# Redesigning a helical minibinder against FliS, edit by edit

The target is the flagellar secretion chaperone FliS from Alphaproteobacteria; the sequence shown may be only one domain of it.

Target sequence: MHMQAVKSYQKTSNQDFIQSASPEQVVHFLLSQLKSELNKLNSCIQNKDMSGKADSMTKVLMNIHVLGTSLDFEKGGVIATNLFQLYEHIRLVSIKASQENNHDILKSALTVASEIEDAWKSLIELSK

Starting binder: MTLKELIKEIAELLKKSGDKEEAFAFLIQAIKIKKFYDDMDEEEQKEVIDYLKDYKKELEEKLQ

The two are predicted to dock like this:
């Protein structure tokens, strides 16, 4: 009934999902979360919600960190390099948008994140 | 032919080829190209377009 009970269950479910999921499913989950938190950040900047901005910015940076540190540059080569540079773009743009309270700056980060997720979804579908 | 149209045509050729890794690599590269393209001067933009046209031609020959 209370939000605490729901949050506790979702936190436990996320841990179980991540440990049992394939590497491709984990990456897709992280990309989906990144896109969601970037949209929340955008809305918080537009609405001047400073608490929500701080919360969403923290989650954006955490998702980017996990995505970036999970890259295998030895096996991924140029693909891993290109992905890292795109994640760096999203990070820097998100910081700038937050510092300047300017959601227009965030548009390229939202576009890049969405396009990476779409490319990843296409890869997963082709694997099947 | 516009940058977006050229990227779309290459993506369709790569789907047809079935080479999943090359298709994904190109899609990620295309995101970078689209991000920086408008900041390039005319000579750099032409070099990008010529590169993509050459790549498309190579894919078409491979798939014949």
């Amino acid at each position: 009934m209370h939000m605490q009970a729901v949050k506790s269950y979702q936190k436990t479910s996320n841990q179980d999902f991540i440990q049992s999921a394939s590497p491709e499913q984990v990456v897709h989950f992280l990309l989906s979360q990144l896109k969601s938190e970037l949209n929340k950040l955008n809305s918080c900047i537009q609405n001047k919600d400073m608490s929500g901005k701080a919360d969403s910015m923290t989650k954006v940076l955490m998702n980017i960190h996990v995505l970036g540190t999970s890259l295998d540059f030895e096996k991924g080569g140029v693909i891993a390099t290109n992905l890292f540079q795109l994640y760096e773009h999203i990070r820097l743009v998100s910081i700038k948008a937050s510092q300047e309270n300017n959601h227009d700056i965030l548009k390229s980060a939202l576009t890049v994140a969405s396009e990476i997720e779409d490319a990843w979804k296409s890869l997963i579908e082709l694997s099947k | 032919m516009t940058l977006k149209e050229l990227i779309k045509e290459i993506a369709e050729l790569l789907k047809k080829s079935g080479d999943k890794e090359e298709a994904f690599a190109f899609l990620i590269q295309a995101i970078k190209i689209k991000k920086f393209y408008d900041d390039m001067d005319e000579e750099e933009q032409k070099e990008v377009i010529d590169y993509l046209k050459d790549y498309k031609k190579e894919l078409e020959e491979k798939l014949q």

Everything said here about binding, structures and outcomes alike, is computed; none of it has been measured.

## F24→K + K32→F + K35→P

All three residues sit on the binder's helix 2. F24 packs against I79, L83, A119, W120 and L123 of the target. K32 hydrogen-bonds to target N82 and Q85 and also touches L86, while K35 hydrogen-bonds to target H89.

The candidate ranks far worse, so the starting binder remains the working design. The model gives no reliable placement for the new side chains. One likely factor is the positive charge put among nonpolar target residues at position 24, but the three edits can't be separated.

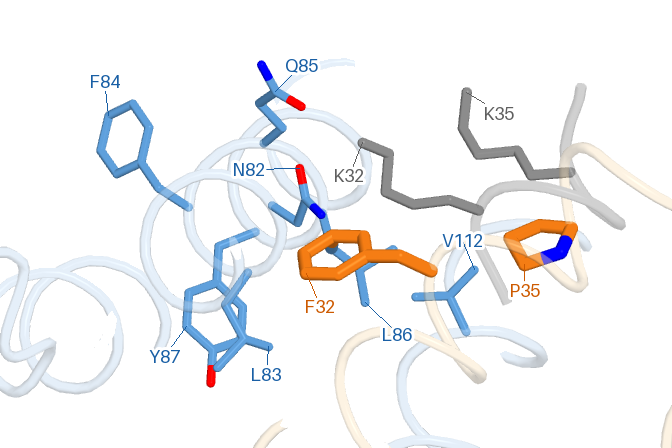
Close-up of K32→F and K35→P near target N82, Q85, L86 and V112, with the old side chains in gray, the new ones in orange and the target's residues in blue. Dashes in these pictures mark polar contacts in a single prediction; the text goes by what most predictions agree on, which may be fewer bonds.

## I28→S

Binder I28, one helical turn after F24, rests on target N82 and L83. The edit swaps its branched hydrocarbon side chain for a small polar one.

Predicted affinity falls, and the edit is dropped. The new contacts can't be read with confidence. The probable reason is that serine is too small and too polar to replace what isoleucine offers L83.

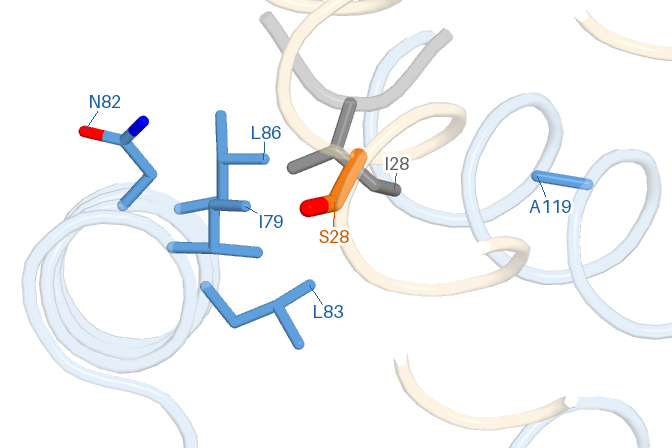
Close-up of I28→S, with target I79, N82, L83, L86 and A119.

## F24→S

This edit takes F24 alone, the binder residue that touches I79, L83, A119, W120 and L123 of the target, and trims it to serine.

The candidate scores below the working design, which stays as it was. Again the modelled position of the new residue is too uncertain to interpret. Serine has no ring and little nonpolar surface, which probably leaves this largely nonpolar patch poorly covered.

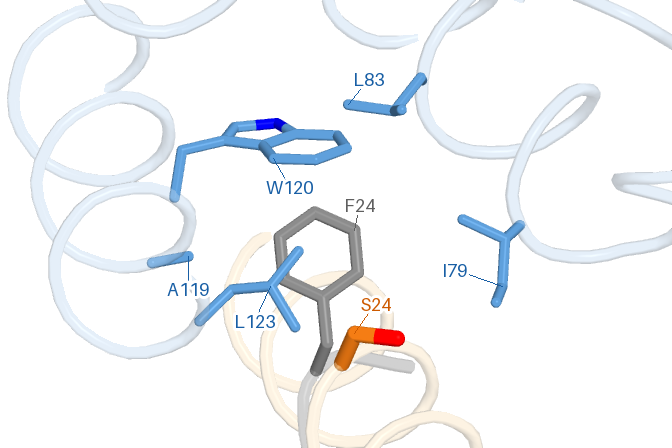
Close-up of F24→S, with target I79, L83, A119, W120 and L123.

## I28→L

Back at binder position 28, isoleucine gives way to leucine. The two are equally nonpolar and the same size, differing only in where the side chain branches. The original touches target N82 and L83.

The edit is predicted to impair binding and isn't kept. No dependable contacts are available for L28. Since polarity and size are unchanged, the shape of the side chain may matter here.

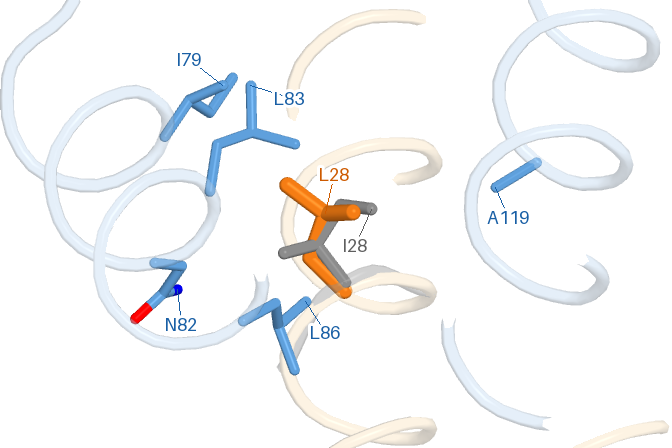
Close-up of I28→L, with target I79, N82, L83, L86 and A119.

## K20→M + F24→K + K34→M

Binder K20 hydrogen-bonds to the backbone of target L126 and touches L126 and S127. F24 covers the I79–L123 patch described above, and K34 forms a salt bridge with target E115. The candidate replaces all three.

It underperforms the working design in silico, so nothing carries forward. The new side chains have no trustworthy pose. Methionine can't form K34's salt bridge, and lysine brings charge to a nonpolar patch; either could contribute, but this candidate can't say how much.

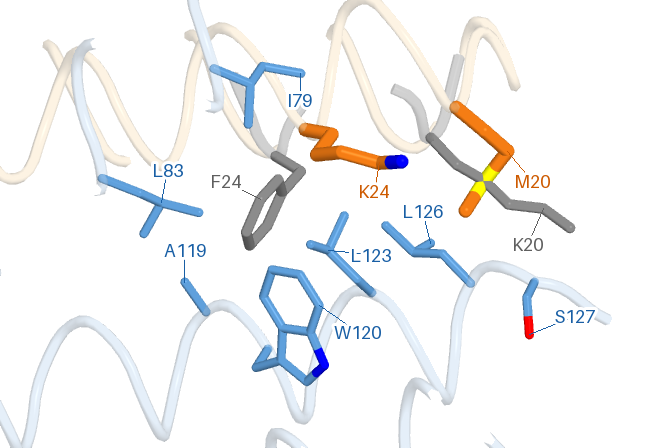
Close-up of K20→M and F24→K, with target I79, L83, A119, W120, L123, L126 and S127.

## F24→E

Here F24 alone becomes glutamate, placing a negative charge where the binder's aromatic ring meets I79, L83, A119, W120 and L123 of the target.

The result ranks worse, and F24 is retained. The model doesn't settle on a clear position for E24. A charged group surrounded mainly by nonpolar target side chains is the likely problem.

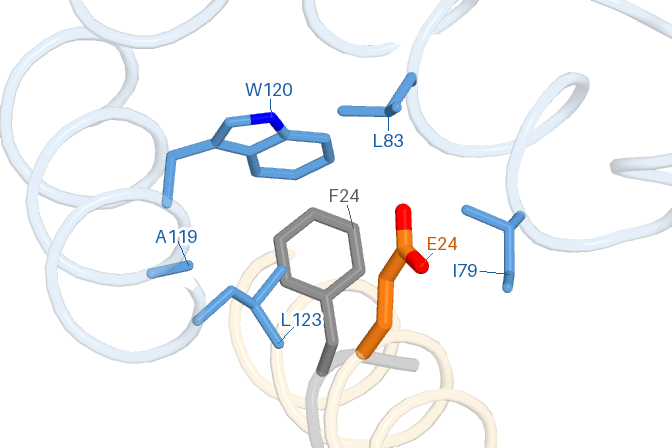
Close-up of F24→E, with target I79, L83, A119, W120 and L123.

## K20→P

Binder K20 lies early in helix 2, with its hydrogen bond to the backbone of target L126 and its contacts to L126 and S127. Proline can't make that side-chain hydrogen bond.

The candidate ranks far better, and P20 joins the working design. P20 still touches target L126 but loses both the hydrogen bond and S127. Those contacts don't explain the gain; on their own they would suggest the reverse.

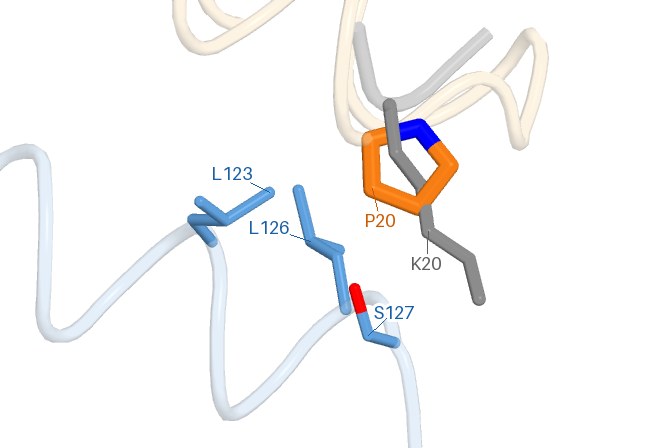
Close-up of K20→P, with target L123, L126 and S127.

## K35→L

Binder K35 sits toward the far end of the contact stretch, touching target H89 and hydrogen-bonding to it. Leucine gives up both the charge and the hydrogen bond.

Predicted affinity rises by a large margin, and L35 is carried forward alongside P20. The new side chain keeps its contact with H89 and adds target V112. Nonpolar contact with V112 probably outweighs the lost hydrogen bond.

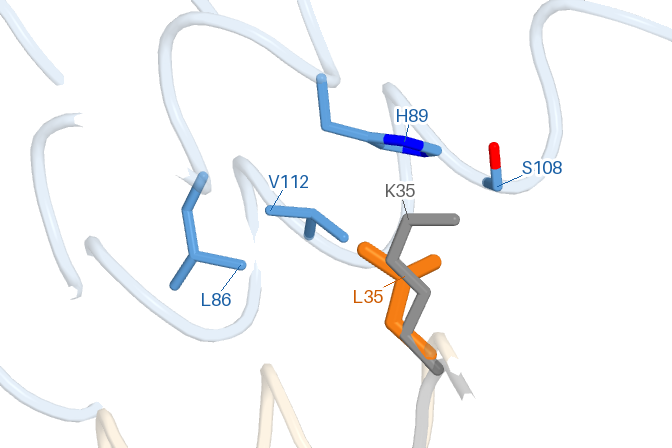
Close-up of K35→L, with target L86, H89, S108 and V112.

## L35→F

The new leucine is now exchanged for phenylalanine, which is also nonpolar but bulkier and aromatic. L35 touches H89 and V112 of the target.

The candidate falls far below the working design, which keeps L35. F35 still meets H89 but no longer touches V112. The larger, flat ring seems to suit this spot less well than leucine.

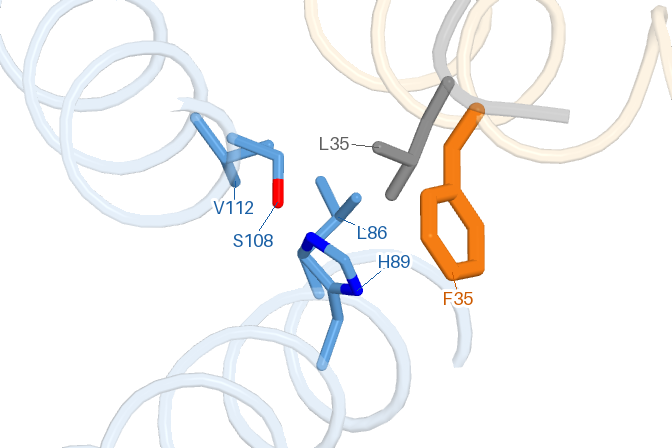
Close-up of L35→F, with target L86, H89, S108 and V112.

## A25→V + I31→V + L35→M

Binder A25 touches target I79. I31 packs against L86, V112, E115 and I116, and L35 against H89 and V112. All three edits exchange one nonpolar side chain for another.

This one is predicted to bind much more weakly, and the working design is unchanged. V25 keeps I79, V31 loses I116, and M35 gains L86. P20 also picks up S127, and I28 picks up I79. With contacts both gained and lost, they don't account for so large a drop, nor show which edit causes it.

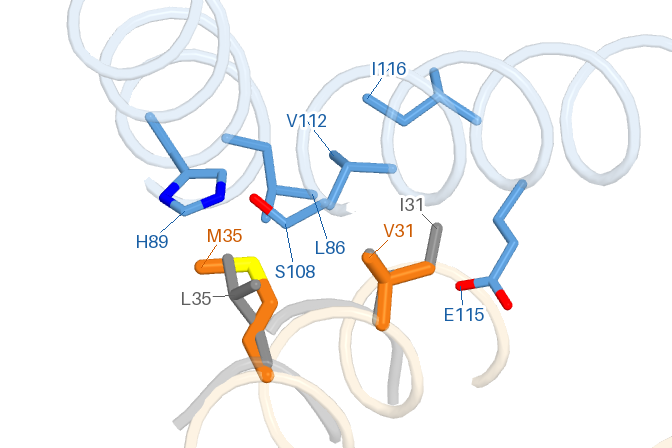
Close-up of I31→V and L35→M, with target L86, H89, S108, V112, E115 and I116.

## F24→M

Methionine keeps position 24 nonpolar but replaces the ring with a flexible chain. The binder's F24 touches I79, L83, A119, W120 and L123 of the target.

In silico, the candidate underperforms badly, and F24 stays. M24 holds on to A119, W120 and L123 but loses I79 and L83. Being nonpolar seems not to be enough without the ring's broad surface.

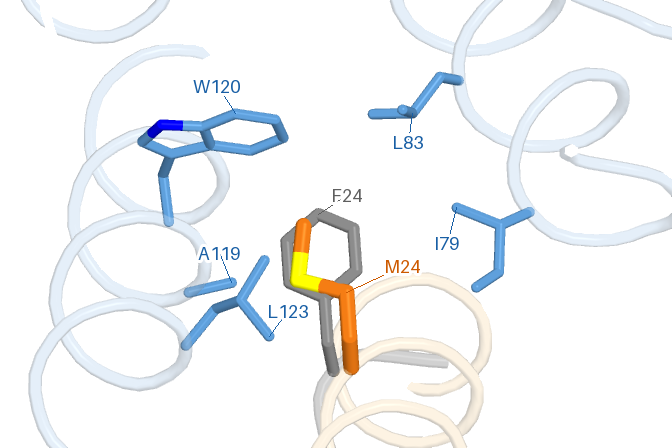
Close-up of F24→M, with target I79, L83, A119, W120 and L123.

## F24→I

The same binder phenylalanine, with the same five target contacts, becomes isoleucine: nonpolar again, but branched and smaller.

It ranks far worse and is set aside. I24 retains A119, W120 and L123, loses I79 and L83, and gains target A5. The new contact evidently doesn't compensate, which fits a need for the larger aromatic side chain.

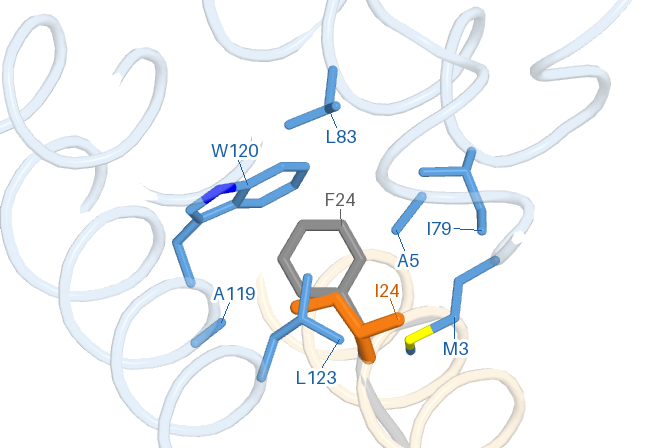
Close-up of F24→I, with target M3, A5, I79, L83, A119, W120 and L123.

## F24→L

Leucine is another nonpolar replacement for the ring that meets target I79, L83, A119, W120 and L123.

This candidate also scores below the working design, though the drop is not rated as large as for methionine or isoleucine. L24 contacts A119, W120 and L123, while I79 and L83 are lost once more. Leucine's smaller size is the probable reason.

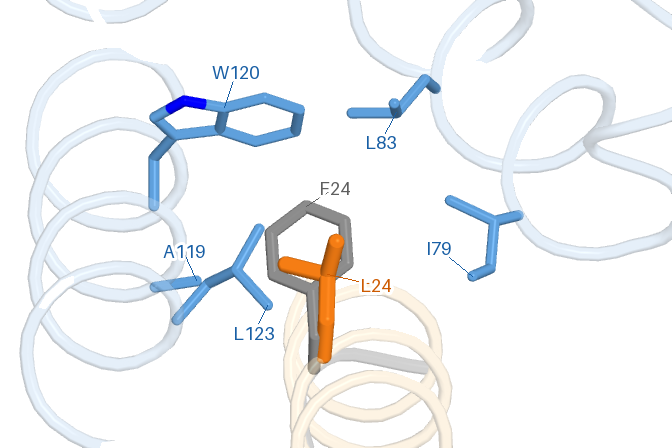
Close-up of F24→L, with target I79, L83, A119, W120 and L123.

## I31→H

Binder I31 packs against L86, V112, E115 and I116 of the target. Histidine adds a polar ring that could pair with the acidic E115.

Predicted affinity drops sharply, and I31 remains. H31 does hydrogen-bond to E115 and still touches L86 and V112, but loses I116; nearby, L35 gains L86. A polar side chain among L86, V112 and I116 likely costs more than the hydrogen bond returns.

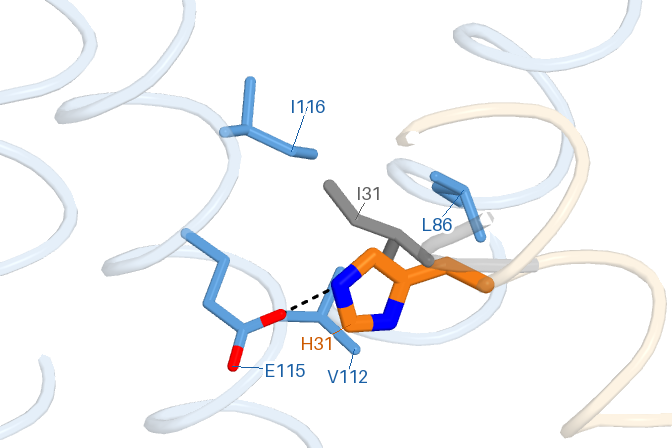
Close-up of I31→H, with target L86, V112, E115 and I116.

## K32→F

In the working design, binder K32 touches target N82 and hydrogen-bonds to both N82 and Q85. Phenylalanine, tried here by itself, can't form those side-chain hydrogen bonds.

The edit is predicted to impair binding severely, and K32 is kept. F32 touches N82, Q85 and L86, so it makes more packing contacts yet fares worse. The likely cost is leaving two polar target residues without their hydrogen-bonding partner.

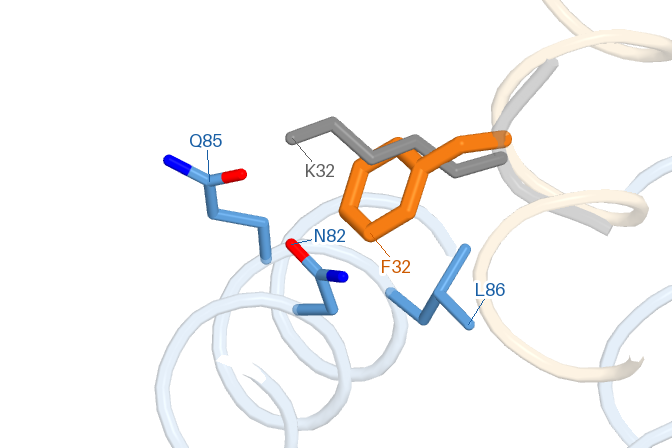
Close-up of K32→F, with target N82, Q85 and L86.

## P20→R + F24→N + K34→M

Binder P20 touches target L126, F24 covers its five-residue patch, and K34 holds the salt bridge with E115. Arginine, asparagine and methionine replace them.

The candidate ranks far worse, leaving the working design intact. None of the three new side chains is placed with confidence. Losing both the aromatic ring and the salt bridge may contribute, but the edits aren't isolated.

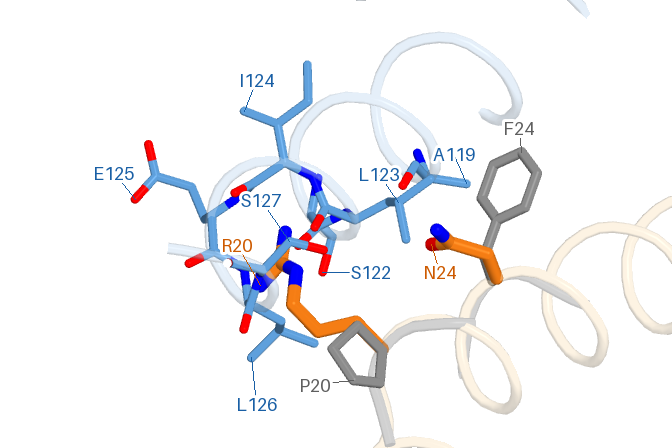
Close-up of P20→R and F24→N, with the variant laid onto the earlier design's pose, near target A119, L123, L126 and S127.

## P20→K + E21→D + A25→M

This candidate restores lysine at position 20, shortens the acidic E21, which only grazes target I79 and L123, and enlarges A25, which touches I79.

It scores below the working design and is not adopted. K20 touches L126 and S127, D21 retains only a slight contact with I79, and M25 still meets I79. The contacts don't explain the loss, although it agrees with the earlier preference for proline over lysine at 20.

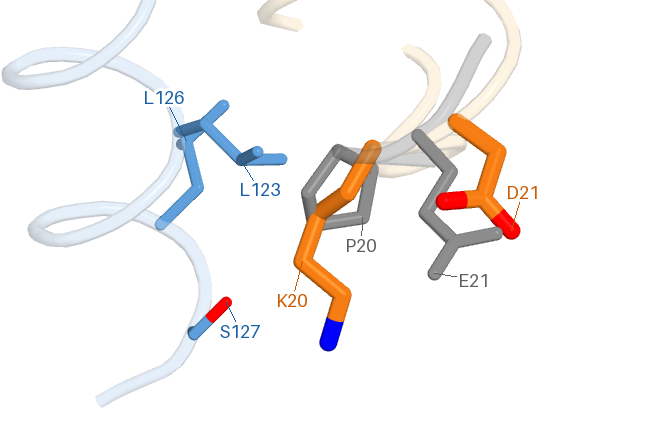
Close-up of P20→K and E21→D, with target L123, L126 and S127.

## A11→I + A23→E + L27→K

Binder A11 is on helix 1 and has no steady contact with the target. On helix 2, A23 only brushes L126, and L27 packs against A119.

The candidate outperforms the working design in silico, and all three edits are adopted. The listed contacts at these positions hardly change: I11 still has none, E23 still brushes L126, and K27 still packs on A119. They therefore don't explain the improvement, and the credit can't be divided.

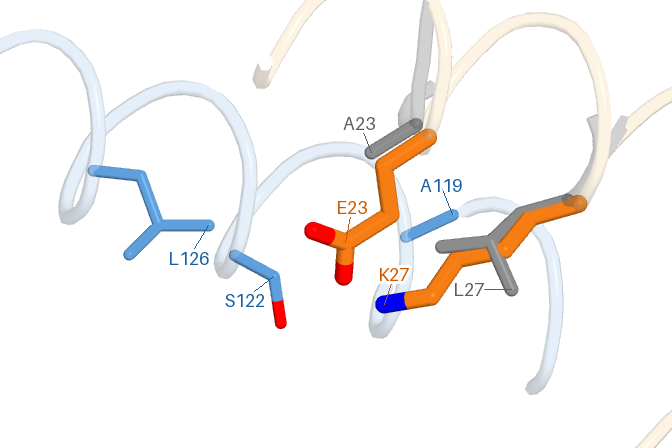
Close-up of A23→E and L27→K, with target A119, S122 and L126.

## The final design

The overall best combines K20→P, K35→L, A11→I, A23→E and L27→K, and it ranks far better than the starting binder.

Final binder: MTLKELIKEIIELLKKSGDPEEEFAFKIQAIKIKLFYDDMDEEEQKEVIDYLKDYKKELEEKLQ

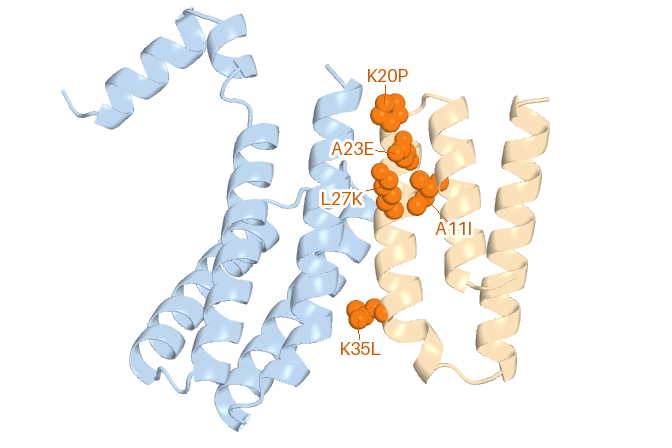
The whole final complex, with the target in pale blue, the binder in pale orange and the side chains that differ from the start as orange spheres.

## What this target wants from a binder

The predictions favor one binder helix carrying a nonpolar stripe, with lysines beside it. F24 is the clearest anchor: serine, glutamate, methionine, isoleucine and leucine each rank worse alone, so the target's I79, L83, A119, W120 and L123 appear to want an aromatic side chain. Lysine and asparagine there appear only in losing combinations.

Isoleucine is favored at 28, over both serine and leucine, and at 31, where histidine does far worse. Valine at 31 was never isolated. At 35, leucine beats both lysine and phenylalanine, in keeping with a medium-sized nonpolar group beside H89 and V112.

K32 should keep its hydrogen bonds to N82 and Q85; extra packing from phenylalanine doesn't replace them. K34's salt bridge with E115 looks worth keeping, but it was lost only alongside changes at F24. Proline is favored over lysine at 20, for reasons the contacts don't show. Lysine at 27 is supported only as part of a group.

What to avoid, on these predictions, is polar or charged side chains at 24, polar ones at 28 and 31, and bulky aromatics at 32 and 35. Counting contacts is also a poor guide: some losing edits gain them, and P20 succeeds with fewer.